Client: The target is the GTP pyrophosphokinase rsh from Pseudomonadota.

Target sequence: MLINPSPQSDADPQKNDSIVRRAQAFAENAHGSIGHLRKYTEDPYTIHLHGVAELVASVPHTEAMVAAAFLHDVVEDVASVKISDIENAFGKEVASLVCWLTDVSIGHPGNRRIRKTLDREHIERAPAEAQTIKLADIIDNAASIRAGDPKFWVVYQGECLQLLSVLSKGDPVLRQRAASALIDNL

Starting minibinder sequence: MLDEELYQLAQEGIELIRKAKRVFEKYGLSMQDFYKVQDALIQVIGLHNHLADQAQDAREAAQ

Predicted starting complex, target first:
Amino acid sequence: MLINPSPQSDADPQKNDSIVRRAQAFAENAHGSIGHLRKYTEDPYTIHLHGVAELVASVPHTEAMVAAAFLHDVVEDVASVKISDIENAFGKEVASLVCWLTDVSIGHPGNRRIRKTLDREHIERAPAEAQTIKLADIIDNAASIRAGDPKFWVVYQGECLQLLSVLSKGDPVLRQRAASALIDNL
Amino acid sequence: MLDEELYQLAQEGIELIRKAKRVFEKYGLSMQDFYKVQDALIQVIGLHNHLADQAQDAREAAQ
Repeated sequence: MLINPSPQSDADPQKNDSIVRRAQAFAENAHGSIGHLRKYTEDPYTIHLHGVAELVASVPHTEAMVAAAFLHDVVEDVASVKISDIENAFGKEVASLVCWLTDVSIGHPGNRRIRKTLDREHIERAPAEAQTIKLADIIDNAASIRAGDPKFWVVYQGECLQLLSVLSKGDPVLRQRAASALIDNL
Repeated sequence: MLDEELYQLAQEGIELIRKAKRVFEKYGLSMQDFYKVQDALIQVIGLHNHLADQAQDAREAAQ
């Protein structure tokens, strides 16, 4: 027993998990609890979350950024989850990133263009870390939408080029990849 | 629709970026320089689309 001198006989292994592993588990449980599926593939929504987290981890990043990548839609999509739950579980830095990544137009009475403008203005003010996660989100979504809904792709492409034009603080490699995903012919 | 012309210029901007990429690749020019050109053109496309949105909103409000 005491080969390890640690006094903590009742330590919860989940308490020792990295912030990233805990965020992944939280997001998978929250999205899973509502049966959330990707629109065009009907895969579990967690496939998108892993894709975004992987893209963030492929460039200069912090653990908070990767944790926030897993959590980036949970407040928006899972009605029982509030930003205060994220702060309590993961701290202020992760909660701040998720807050920047949560659309501000939810419930706004304006049309789609007005709502998208509000959301663009919000993320434009975000720090580099949040903008980097948003770029990863664009990259992961682009492939699915282009393949699954060519008519909506034209709308998505235009909206995301507007968005990309205000994400100048984001990681330059992911900005380049997002631009290529939106512009290159397949 | 009536607004297709406003948005058509953004599509032409996308095609200009594609043509520029092909030129840089064909002649072995710096891809780092191409990305600067791409970023500048994306800024122009973003502004254009923002102004097109404003014009569309004004027309709908007048109806």

Consultant: Every structure and change in binding discussed here is a computational prediction, not an experimental observation.

Client: Is there any binding benefit from Q11->K/D53->F in the binder?

Consultant: None; it's a predicted liability. The binder's Q11 only grazes target Q157, but its D53 lies against target R113 and hydrogen-bonds to Q162. Phenylalanine cannot make that bond, which may be why the mutant has no reliable pose. The starting design remains the parent.

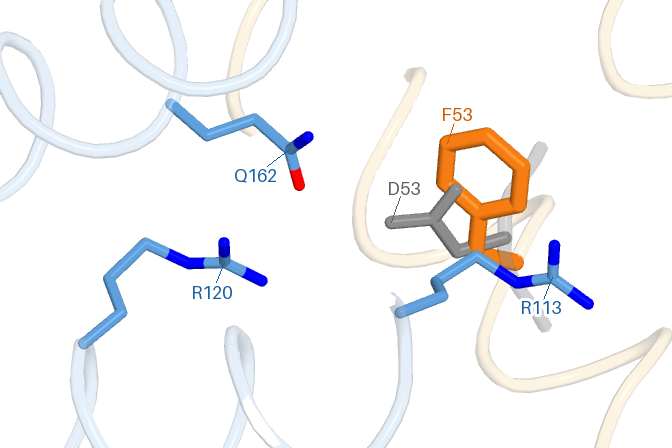
D53->F near target R113, R120 and Q162, with the old side chain gray, the new one orange and target residues blue. Throughout, dashed lines are the polar contacts of just the one model drawn; the text goes by what most predictions agree on, which may be fewer bonds.

Client: Is I17->F/Q56->G favourable or unfavourable?

Consultant: Strongly unfavourable in the prediction. In the parent, I17 touches target I183 and Q56 rests on target R113, while the mutant cannot be placed with confidence. A ring may crowd the first contact, and glycine removes the second side chain and may loosen the helix.

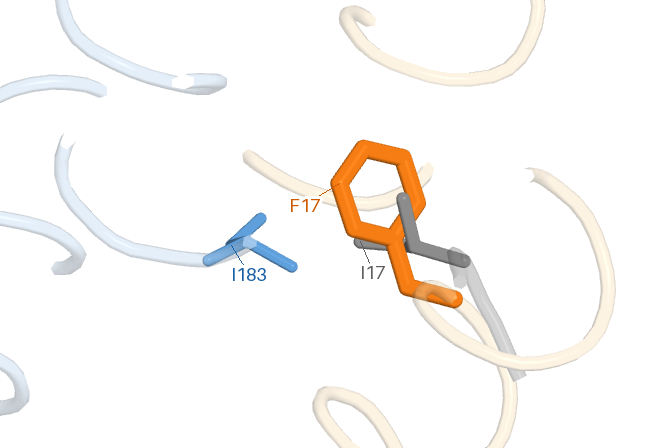
I17->F beside target I183.

Client: Does R18->F/I42->F/E60->W make the binder stick better?

Consultant: No, predicted binding is far worse. Binder R18 hydrogen-bonds to target N185 and the I183 backbone, I42 nestles among target L161, L164, S165 and I183, and E60 forms a salt bridge with target R113. The aromatics yield no dependable pose, perhaps because they sacrifice polar pairings and overfill the space around position 42.

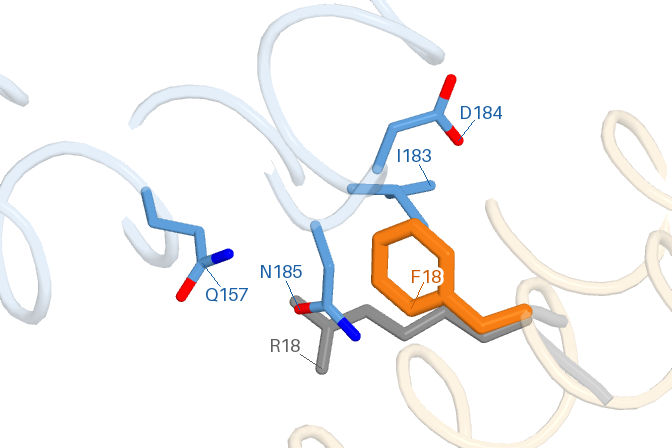
R18->F overlaid on the parent's pose, with target Q157, I183, D184 and N185.

Client: Any benefit from Y35->D/Q43->M/Q56->D?

Consultant: None; the model sees a large liability. The parent's Y35 leans on target Q176, Q43 hydrogen-bonds to the backbone of target S165, and Q56 meets target R113. No convincing complex emerges for the mutant. Losing the ring or the hydrogen-bonding amide could each contribute.

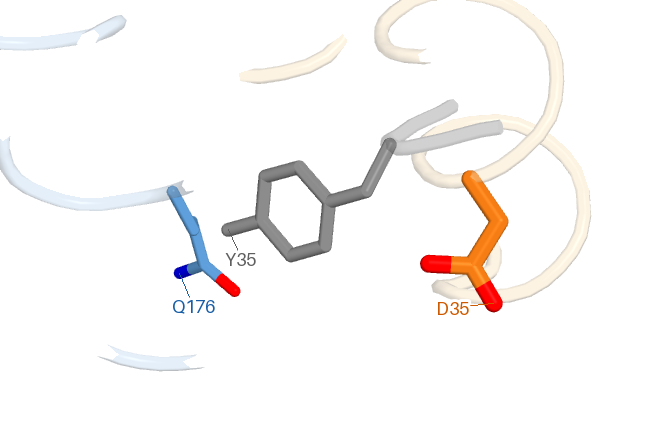
Y35->D overlaid on the parent's pose, beside target Q176.

Client: How does N49->Y/Q54->E come out, favourable or unfavourable?

Consultant: Favourable, by a large predicted margin. Binder N49 touches only target Q162, whereas Y49 spreads across G158, L161 and Q162. Glycine leaves room on a helix surface, and the larger side chain plausibly fills it. Position 54 makes no lasting contact either way, so tyrosine is the likelier contributor, though it isn't tested alone. Binder I14 loses its contact with target I183. This mutant becomes the parent.

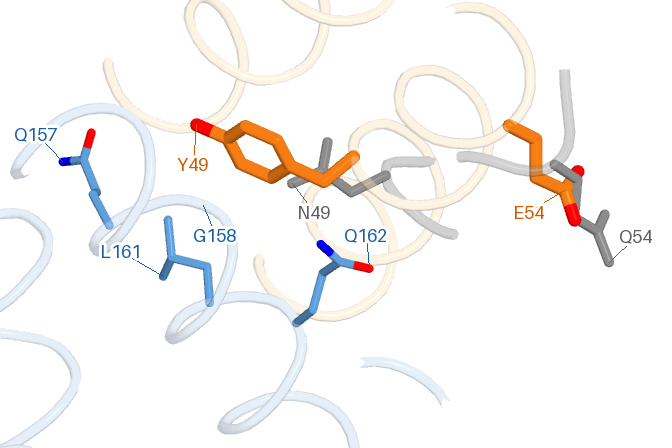
N49->Y/Q54->E with target Q157, G158, L161 and Q162.

Client: Would R18->A/Y49->F/D53->W tighten binding?

Consultant: No, it is predicted to weaken it greatly. Binder F49 keeps the tyrosine's contacts, and W53 reaches target R113, G158, E159 and Q162. But W53 lacks the aspartate's hydrogen bond to Q162, and A18 gives up all the arginine's contacts with target I183 and N185. Extra bulk apparently doesn't repay those losses.

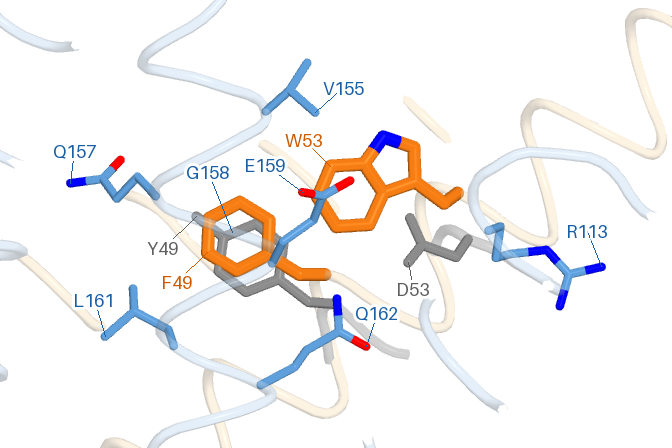
D53->W/Y49->F with target R113, G158, E159, L161, Q162 and their neighbours.

Client: Is anything gained with Q38->Y/D57->W?

Consultant: No, it's a major predicted liability. The parent's Q38 hydrogen-bonds to target Q176 and touches A179, while its D57 hydrogen-bonds to target N111 and pairs with R113. The mutant's placement is uncertain. Tryptophan cannot replace an acid's attraction to arginine, which is one plausible cause.

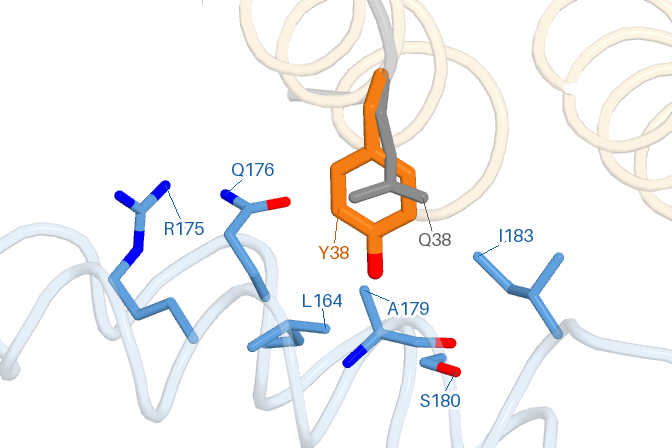
Q38->Y overlaid on the parent's pose, with target Q176, A179, I183 and nearby residues.

Client: Would you class Q38->I/Q43->N/D53->V as favourable or unfavourable?

Consultant: Very unfavourable, as modelled, with no trustworthy pose. The three original binder residues hydrogen-bond to target Q176, the S165 backbone and Q162, respectively. Isoleucine and valine have no polar side-chain groups, and asparagine may be too short to reach. Their separate effects can't be untangled.

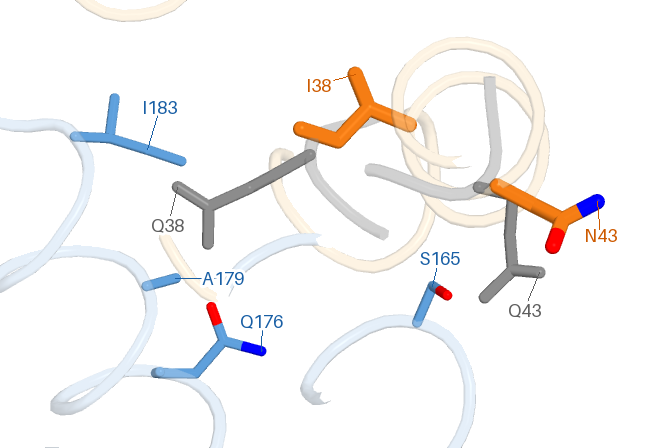
Q43->N/Q38->I overlaid on the parent's pose, with target S165, Q176, A179 and I183.

Client: Does the binder hold on better with Q38->E/G46->A/Y49->L?

Consultant: Yes, predicted binding improves. Binder G46 only brushes target Q162 and S165, whereas A46 settles against Q162, and alanine generally steadies a helix. L49 still covers target G158 and Q162, although both it and binder I45 lose touch with L161. E38 keeps target A179 but drops the bond to Q176. Given those losses, the contacts don't fully explain the gain. All three substitutions pass into the new parent.

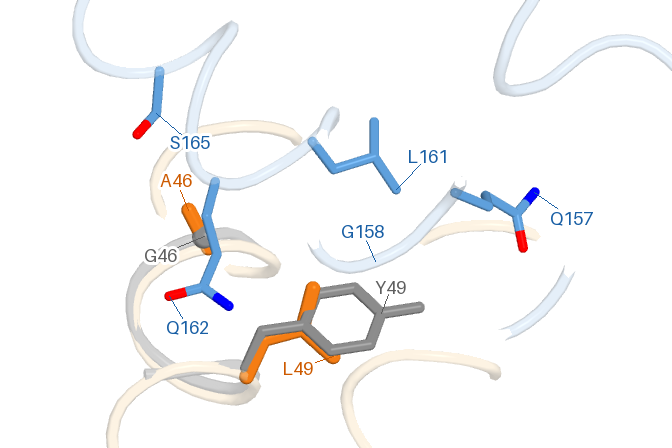
Y49->L/G46->A with target Q157, G158, L161, Q162 and S165.

Client: Does E38->Y/E54->H/D57->E bring any benefit?

Consultant: None; a large loss is predicted. Binder Y38 touches target A179 as glutamate does, and position 54 stays off the interface. E57 keeps the hydrogen bond to target N111 and meets I114, but loses the salt bridge to R113. Binder R18 also lets go of target N185. With contacts lost at both ends, the combination may shift how the binder sits.

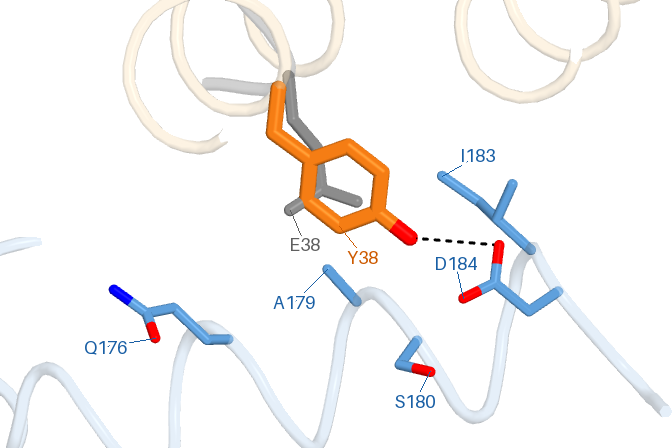
E38->Y with target Q176, A179, S180, I183 and D184.

Client: Is K21->S/Q32->D favourable or unfavourable for binding?

Consultant: Unfavourable, according to the model. Binder K21 forms a salt bridge with target D184, and the short, uncharged serine makes no stable contact. Position 32 doesn't engage the target in either form, so the missing charge pair is the likelier explanation.

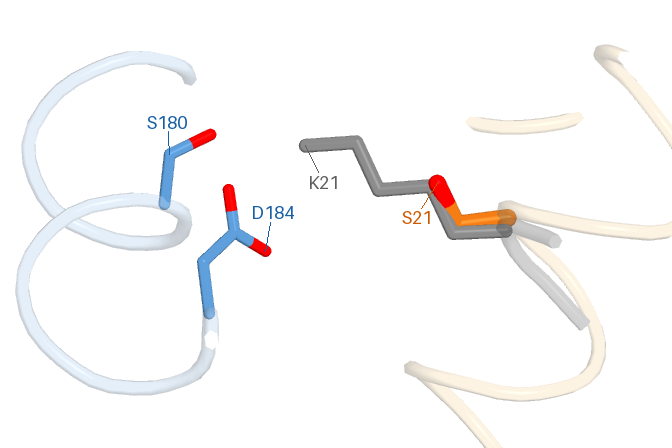
K21->S near target S180 and D184.

Client: Does E38->A/Q43->L improve the binder's grip?

Consultant: No, binding is expected to worsen. Binder A38 no longer reaches target A179, and L43 touches target S165 without glutamine's backbone hydrogen bond. Binder I42 gains contact with target L161, but R18 loses its packing on target I183 and its bond to N185. The new hydrophobic contact seems insufficient compensation.

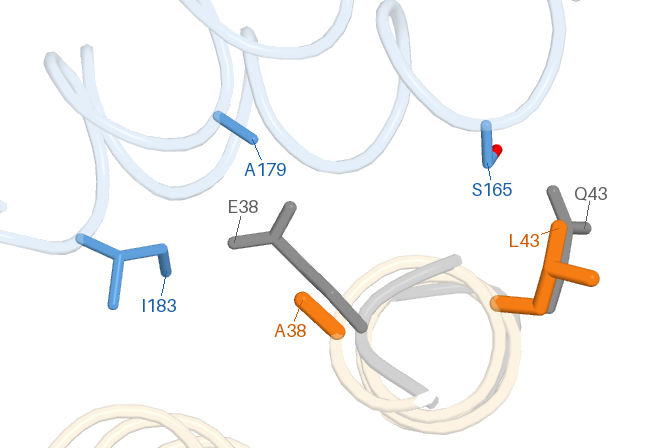
Q43->L/E38->A with target S165, A179 and I183.

Client: Any binding benefit from M1->S/Y7->R/Q32->E?

Consultant: No predicted benefit, and no harm. Binder positions 1 and 32 stay clear of the target. Y7 has no regular contact, while R7 brings a positive charge near target R113. Binder D53 loses its bond to target Q162, and D57 packs less against R113 but keeps the salt bridge. These changes appear tolerable, but the parent stays.

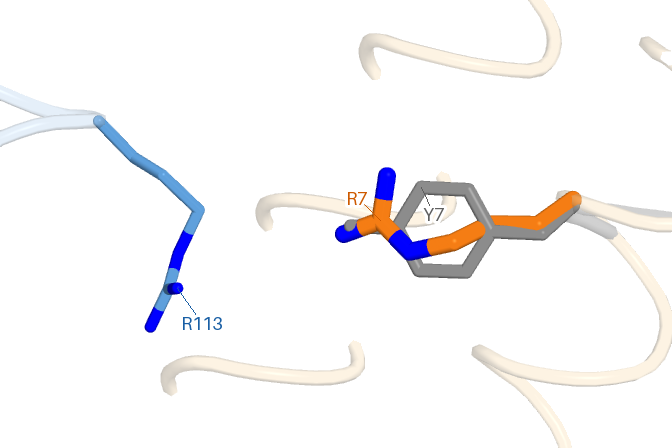
Y7->R near target R113.

Client: Which way does I14->T/A46->Y go, favourable or unfavourable?

Consultant: Heavily unfavourable in the prediction. The parent's I14 rests on target L161 and its A46 on target Q162, and the mutant finds no credible pose. Threonine offers less hydrophobic surface, while tyrosine may be too large for a spot that accommodates glycine or alanine.

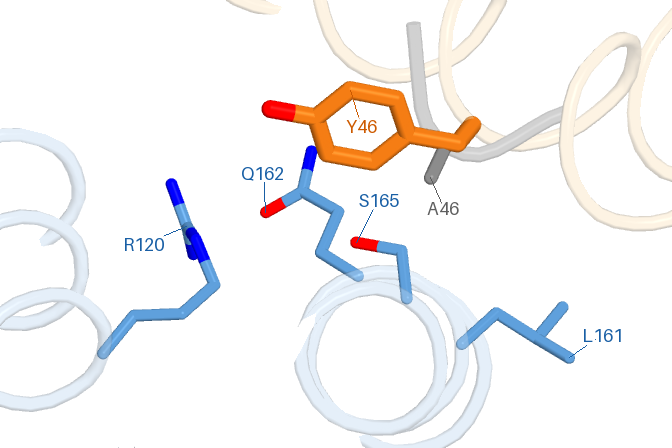
A46->Y with target R120, L161, Q162 and S165.

Client: Does Q8->E/R22->K/D57->E make it stick better?

Consultant: No, predicted binding stays roughly where it is. Binder positions 8 and 22 make no persistent contact before or after. Here E57 keeps both the hydrogen bond to target N111 and the salt bridge to R113. Either acid can apparently serve, so this substitution alone is unlikely to explain the loss with E38->Y/E54->H/D57->E.

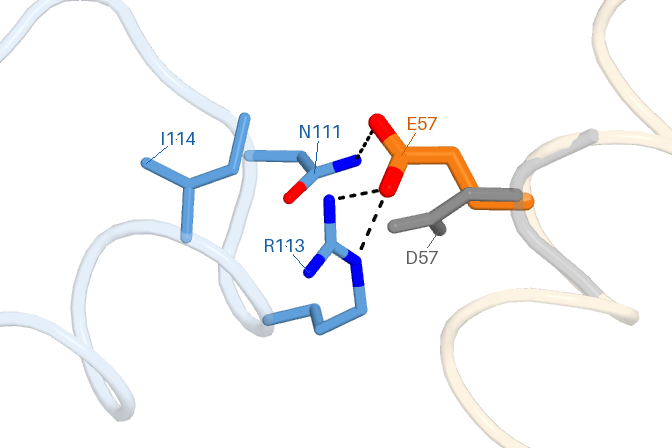
D57->E with target N111, R113 and I114.

Client: Is there a benefit from I14->M/I17->L?

Consultant: No benefit and no harm are predicted. Binder M14 keeps target L161 and adds Q157, while L17 retains target I183. Binder L49 picks up target L161, and I42 trades target I183 for L164. This hydrophobic patch seems to accept similar side chains by rearranging, without a net gain.

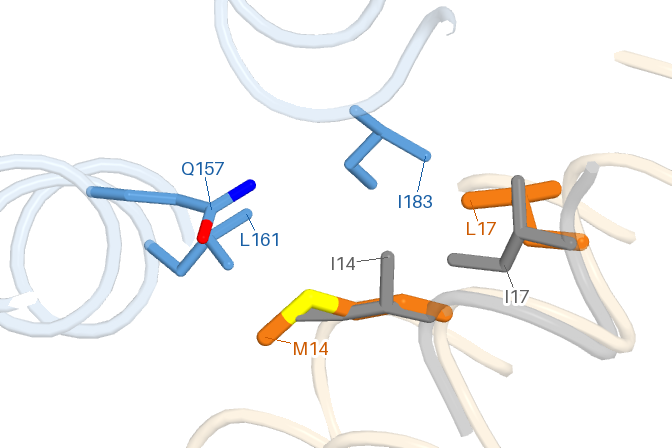
I14->M/I17->L with target Q157, L161 and I183.

Client: Is Q8->E/R22->K/L41->I favourable or unfavourable?

Consultant: Neither; it looks neutral in the model. None of these binder positions holds a contact with the target, before or after. Binder I45 regains target L161, to no evident advantage, so the parent is unchanged.

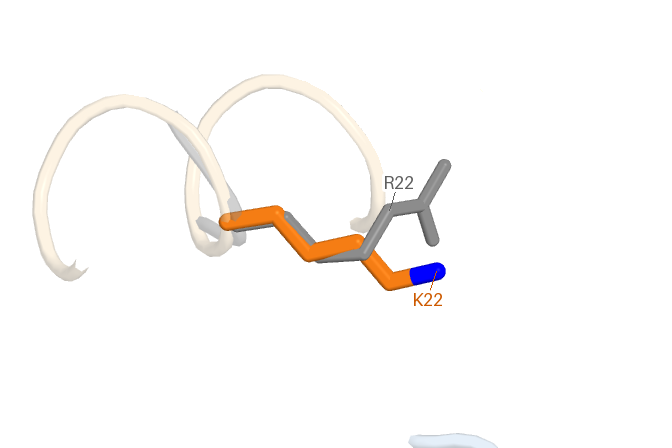
R22->K, with no target residue close enough to be drawn.

Client: Which design is best overall, and what does this target want?

Consultant: The best carries Q38->E/G46->A/N49->L/Q54->E relative to the start. It has a confidently modelled interface and far better predicted binding.

Final sequence: MLDEELYQLAQEGIELIRKAKRVFEKYGLSMQDFYKVEDALIQVIALHLHLADEAQDAREAAQ

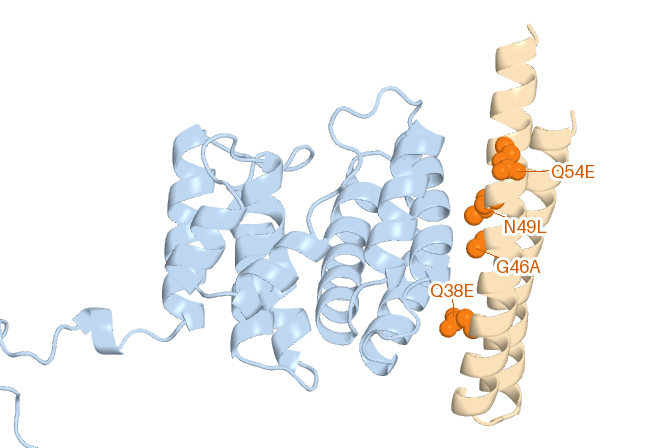
The whole final complex, with the target pale blue, the binder pale orange and side chains that differ from the start as orange spheres.

The predictions favour a hydrophobic centre, with aliphatic side chains at binder positions 14, 17 and 42 against target L161 and I183. They favour a small residue at binder position 46 beside target Q162, and a larger one, such as leucine or tyrosine, at 49 over target G158. Binder Y35 and E38 extend the interface across target Q176 and A179.

Around that centre, they favour matched polar partners: binder R18 for target N185 and the I183 backbone, K21 for target D184, Q43 for the target S165 backbone, D53 for target Q162 and R113, and an acid at 57 for target N111 and R113.

They disfavour replacing those partners with hydrophobic or much shorter side chains, and putting aromatics at binder positions 17, 38, 42 or 46. Conservative changes away from the interface make little predicted difference. Because every mutant combines substitutions, the preference at any single position remains an inference.